The binder covers a patch of strands and loops on the DUF2513 domain-containing protein from Macrococcus caseolyticus, including a glycine-rich turn between two strands. It is a helical minibinder of 92 residues. All structures and binding outcomes here come from computation, not measurement.

Target sequence: MQLKPDCVRQLLLAIEEQLNFNELKTVTDLKLDDSFALDDYLYSTKKLNEAGFINAKKLHGDGEIFDYYIVDMTFEGHEYLETIRSPKAWNFAKEKAADLGSFSLKTLGTIAQGYIETYIKGLF

Starting binder: MLTREERRARSLRRFFRRNRDFIRREMGLELSDEDIEALARFVARDMAAYGEDEEDVINIYLSGIAYVPGIKPTVADLDASARIIRRYLASQ

Binder helix 2 lies against target H60 and the turn after it, helix 3 crosses target K57, H60 and Y69, and helix 4 reaches the target loop at N22 to L24. Each trial mutates the incumbent, the best binder so far.

## Trial 1

Q: Is complex formation favoured or disfavoured by F42L+R45K?

A: Neither; predicted binding is about the same, and the incumbent stays. In helix 2, L42 loses the phenylalanine's packing against target H60 and G61, while K45 forms a salt bridge with target D62, which the arginine only grazed. The loss and gain may cancel.

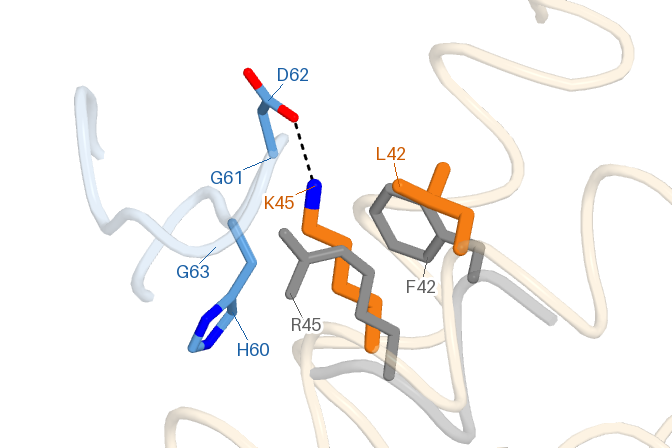
F42L+R45K near target H60 to G63, with old side chains gray, new ones orange and target residues blue. These views use one predicted model apiece and draw its polar contacts as dashes; only those that persist from model to model count as bonds in the text.

## Trial 2

Q: Suppose we swap in Y50H. Is that an upgrade for binding?

A: Yes, a predicted upgrade, and it is carried forward. The helix 2 tyrosine hydrogen-bonds to the backbone of target G63, E64 and I65. Histidine keeps only the G63 bond, but binder D46 now packs against target H60. The smaller ring may let the helix settle better against the turn.

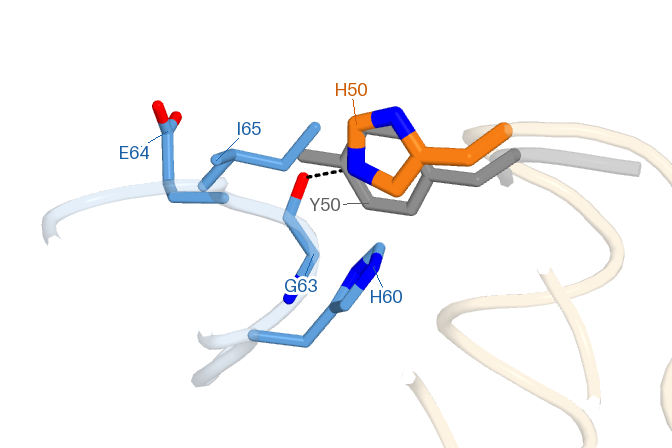
Y50H beside target H60, G63, E64 and I65.

## Trial 3

Q: Does D46N+N59D weaken or strengthen association with the target?

A: It weakens the predicted association, so the pair is dropped. In helix 2, N46 still bonds to the backbone of target G63 but loses the aspartate's hydrogen bond and packing with target H60. In helix 3, D59 rests against target K57 as the asparagine did. The contacts point to position 46, though this trial cannot separate the mutations.

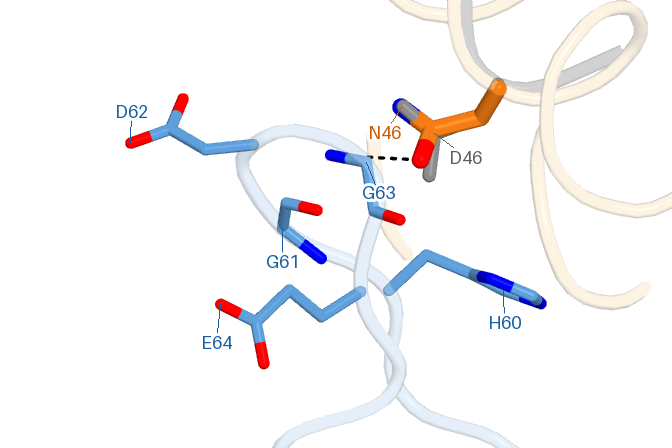
D46N beside target H60 to E64.

## Trial 4

Q: Is F42H+I60S bad news for binding?

A: Yes, predicted binding suffers, and the incumbent stays. Binder F42 and I60, on helices 2 and 3, both press against target H60, whereas their polar replacements hardly reach it. Binder contacts with target K57, I65 and Y69 also go, despite gains elsewhere. Less hydrophobic cover around target H60 is a plausible cause.

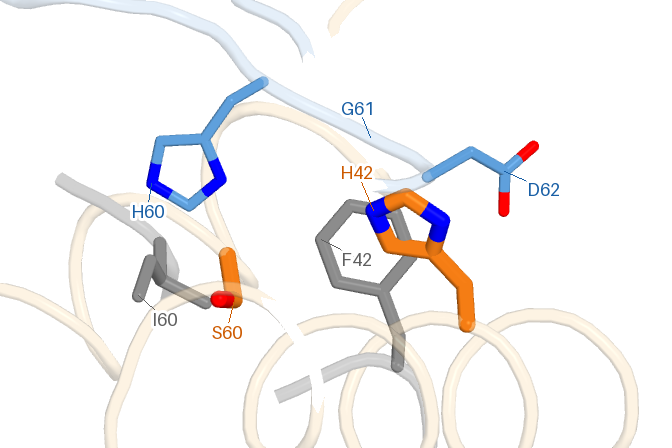
F42H+I60S near target H60, G61 and D62.

## Trial 5

Q: Does D46N+L78W improve complementarity at the interface?

A: No, modelled binding worsens, and neither mutation is kept. Binder N46 bonds to the backbone of target G61 and G63 but lets go of target H60. In helix 4, W78 leans on target K57 just as leucine did, so its bulk finds no new partner.

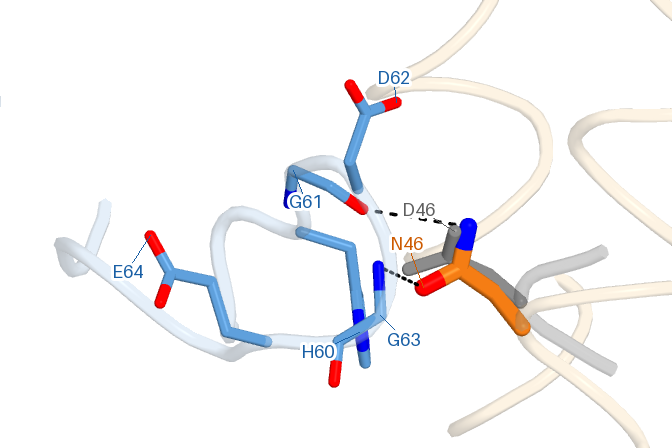
D46N with target H60 to E64.

## Trial 6

Q: Is complex formation favoured or disfavoured by D46N alone?

A: Disfavoured in the prediction, so the incumbent stays. Binder N46 only brushes target H60, and binder H50 loses its packing on target G63 and I65. A new salt bridge from binder R45 to target D62 does not compensate. Since the two side chains are similar in size, the carboxylate seems to suit this spot better than the amide in this design.

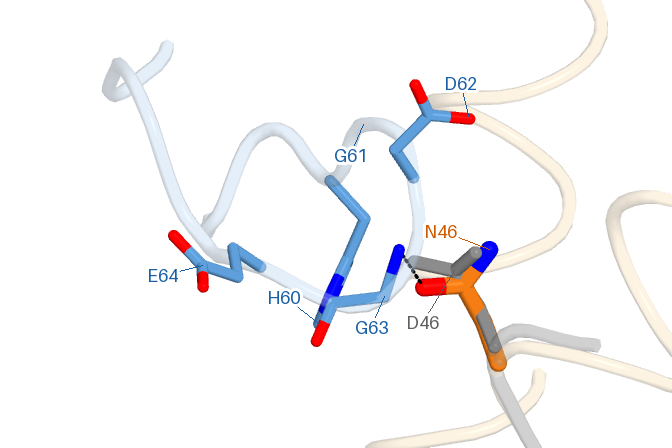
D46N alongside target H60 to E64.

## Trial 7

Q: Suppose we introduce R8L+N59D. Is that an upgrade?

A: Yes, a computed upgrade, and both mutations join the incumbent. Binder D59 forms a salt bridge with target K57, replacing the one from binder E55, and hydrogen-bonds to the backbone of target K58. Position 8, in helix 1, has no lasting target contact before or after. The new charge pair is a likely explanation, but neither mutation is tested alone.

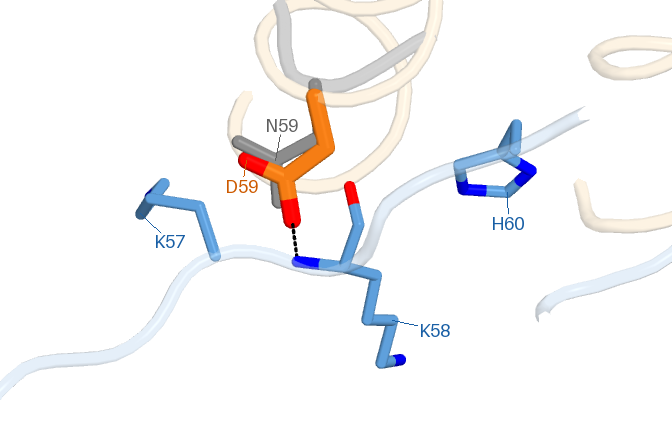
N59D beside target K57, K58 and H60.

## Trial 8

Q: Does R45K+D46N weaken or strengthen the association?

A: It does neither appreciably in the model, and the incumbent stays. Binder N46 loses the hydrogen bond to target H60 but remains packed against it, bonding to the backbone of target G61 and G63. Binder K45 adds a salt bridge with target D62. Either the lysine or the changed incumbent may explain why D46N is tolerated here.

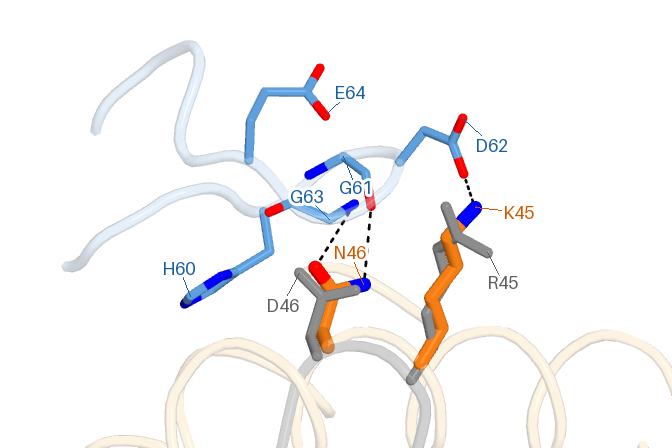
R45K+D46N beside target H60 to E64.

## Trial 9

Q: Is D59F+Y67R bad news for binding?

A: Yes, predicted binding suffers badly, and the pair is discarded. No reliable bound arrangement emerges, so the new contacts are unknown. Phenylalanine removes the charge that pairs with target K57, while arginine replaces a helix 3 ring lying lightly against target H60 and F66. Either could be responsible.

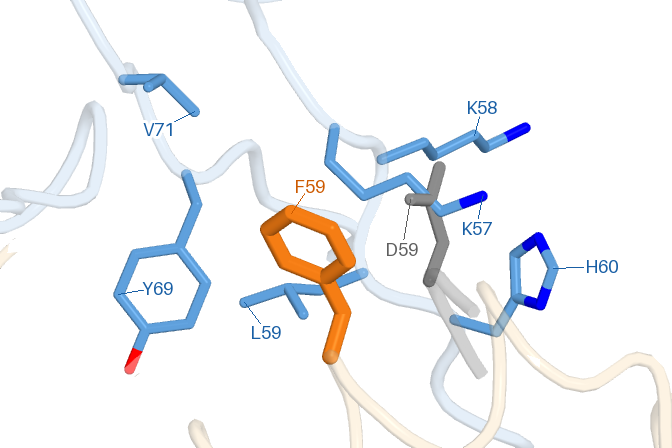
D59F with target K57 to H60, Y69 and V71.

## Trial 10

Q: Does I36V improve complementarity at the interface?

A: No, expected binding is essentially unchanged, and the mutation is not kept. Neither side chain at this helix 2 position contacts the target consistently, which may be why trimming one carbon matters little.

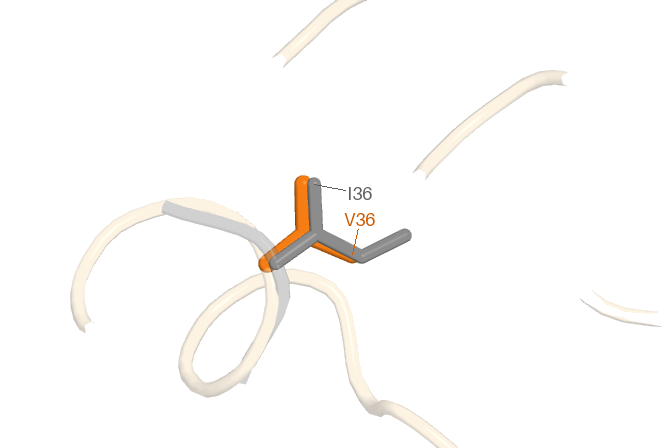
I36V, with no target residue near enough to draw.

## Trial 11

Q: Is complex formation favoured or disfavoured by F42D?

A: Strongly disfavoured in the prediction, so F42 stays. Its ring rests on target G61, whereas aspartate finds no stable contact, and binder D46 loses its hydrogen bond to target H60. Leucine was tolerated here alongside R45K, which suggests a need for a nonpolar side chain. An extra acid may also be repelled by target D62.

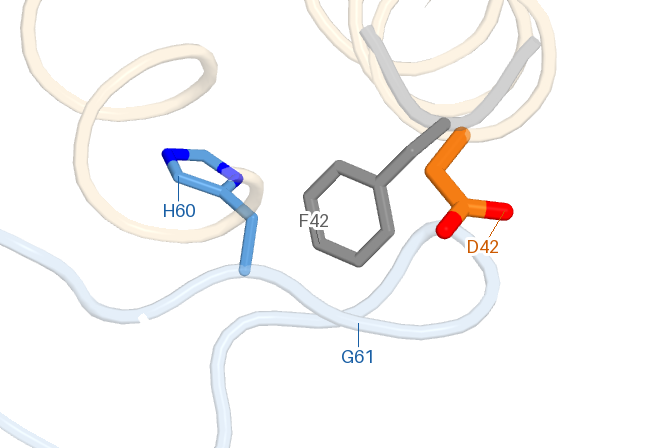
F42D near target H60 and G61.

## Trial 12

Q: Suppose we swap in D46Y. Is that an upgrade?

A: No, a large predicted downgrade, and it is dropped. Binder D46 hydrogen-bonds to target H60 and the backbone of target G63, but with tyrosine the binder cannot be placed confidently. The ring is probably too large to sit so close to the turn.

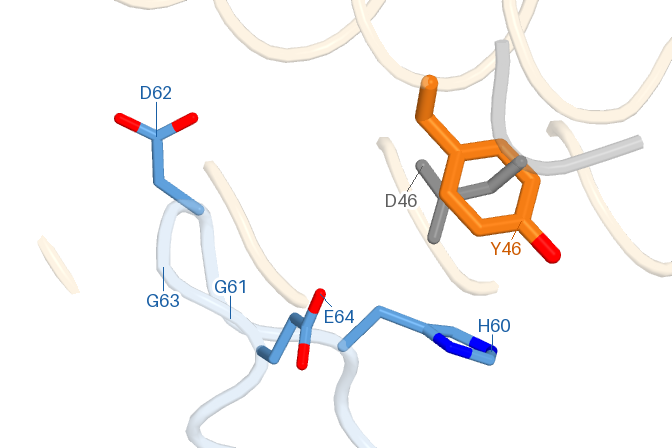
D46Y with target H60 to E64.

## Trial 13

Q: Does D56Y weaken or strengthen the association?

A: It strengthens the predicted association and gives a new incumbent. This helix 3 position trades a salt bridge with target K58 for packing against target H60. Binder D46 leaves that histidine for target G61 and the backbone of target D62, and binder F42 gains contact with target F66. Aromatic cover on the histidine appears to be worth more than the polar contacts surrendered.

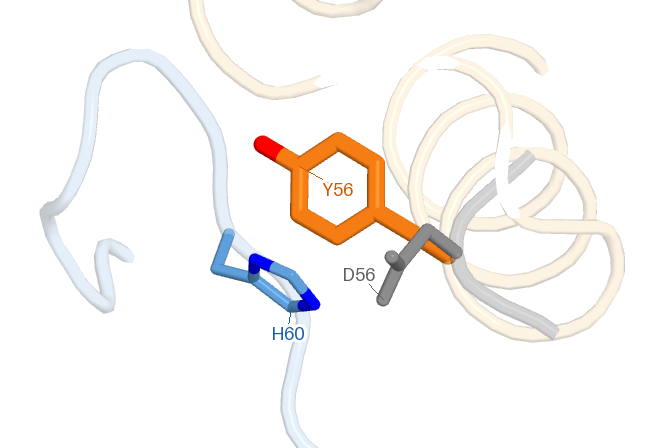
D56Y beside target H60, with the old binder laid onto the new pose.

## Trial 14

Q: Is S63Q+Y67H bad news for binding?

A: Yes, computed binding falls sharply, and the incumbent stays. In helix 3, S63 hydrogen-bonds to the backbone of target H60, while binder Y67 now packs against target L59, F66 and D67 and hydrogen-bonds to the last. The variant has no dependable pose. Glutamine may be too long for the serine's space, or histidine too short to replace tyrosine.

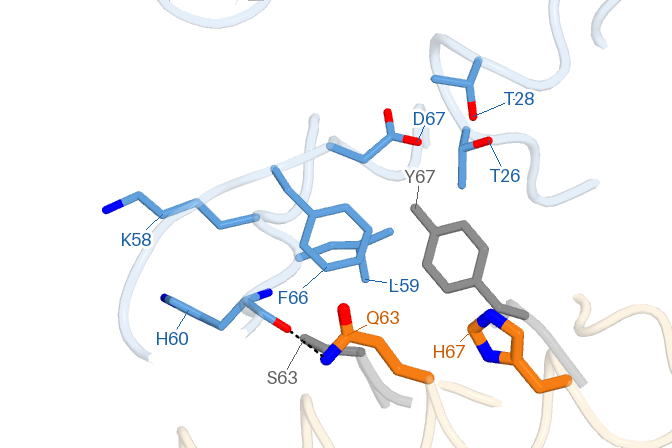
S63Q+Y67H among target T26, T28, K58 to H60, F66 and D67.

## Trial 15

Q: Does D46L+L62A improve complementarity at the interface?

A: No, predicted binding worsens greatly, and both are rejected. Leucine cannot make binder D46's side-chain hydrogen bond to the turn, and alanine removes most of the helix 3 side chain lying on target K57 and Y69. The modelled complex is too uncertain to show which loss matters more.

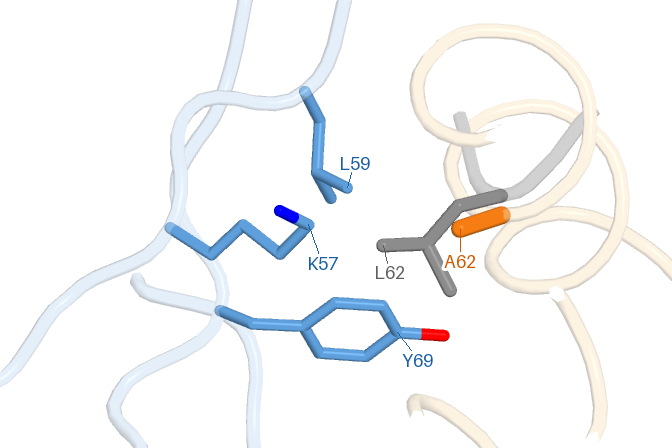
L62A near target K57, L59 and Y69.

## Trial 16

Q: Is complex formation favoured or disfavoured by F42Y+Y56L?

A: Heavily disfavoured in the model, so the incumbent stands. The pair adds a hydroxyl to the ring against target F66 and removes the ring against target H60. Either could upset the packing, but no trustworthy pose is available to tell.

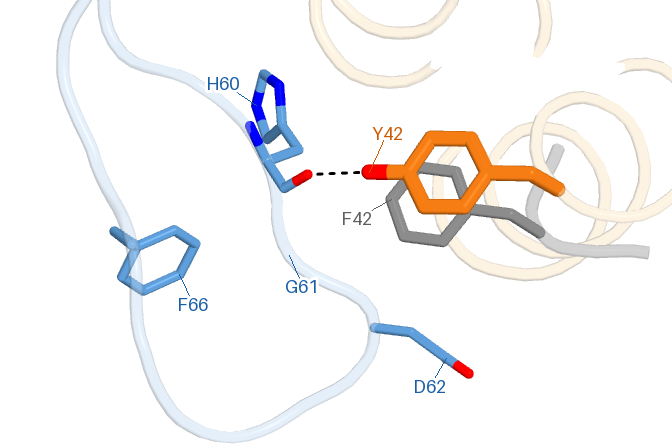
F42Y near target H60, G61, D62 and F66.

## What the target wants

The best design comes from trial 13 and carries R8L+Y50H+D56Y+N59D. Its predicted binding is far better than that of the start, and its interface is modelled with confidence.

Final binder: MLTREERLARSLRRFFRRNRDFIRREMGLELSDEDIEALARFVARDMAAHGEDEEYVIDIYLSGIAYVPGIKPTVADLDASARIIRRYLASQ

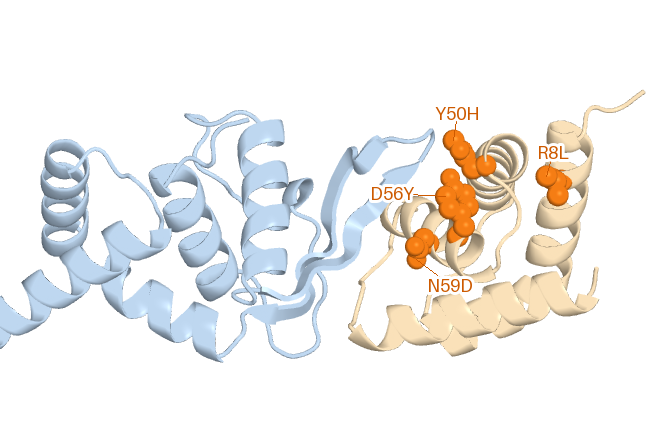
The whole final complex, with the target pale blue, the binder pale orange and side chains that differ from the start as orange spheres.

The predictions favour hydrophobic and aromatic cover on the target's strands: binder Y56 and I60 on target H60, binder F42 and Y67 on target F66, and binder L62 on target K57 and Y69. Short polar side chains complete the fit, with binder D59 pairing with target K57 and binder S63 and D46 bonding to the target backbone. Histidine is preferred to tyrosine at binder position 50, although it is not among the final contacts. Binder P73 and V75, never mutated here, make backbone hydrogen bonds to target L24 and N22.

The predictions argue against an acid at binder position 42 and a bulky ring at 46, where even asparagine is at best tolerated. They also favour keeping the helix 3 contacts intact, though the harmful mutations there all come in pairs, so their individual costs remain unknown.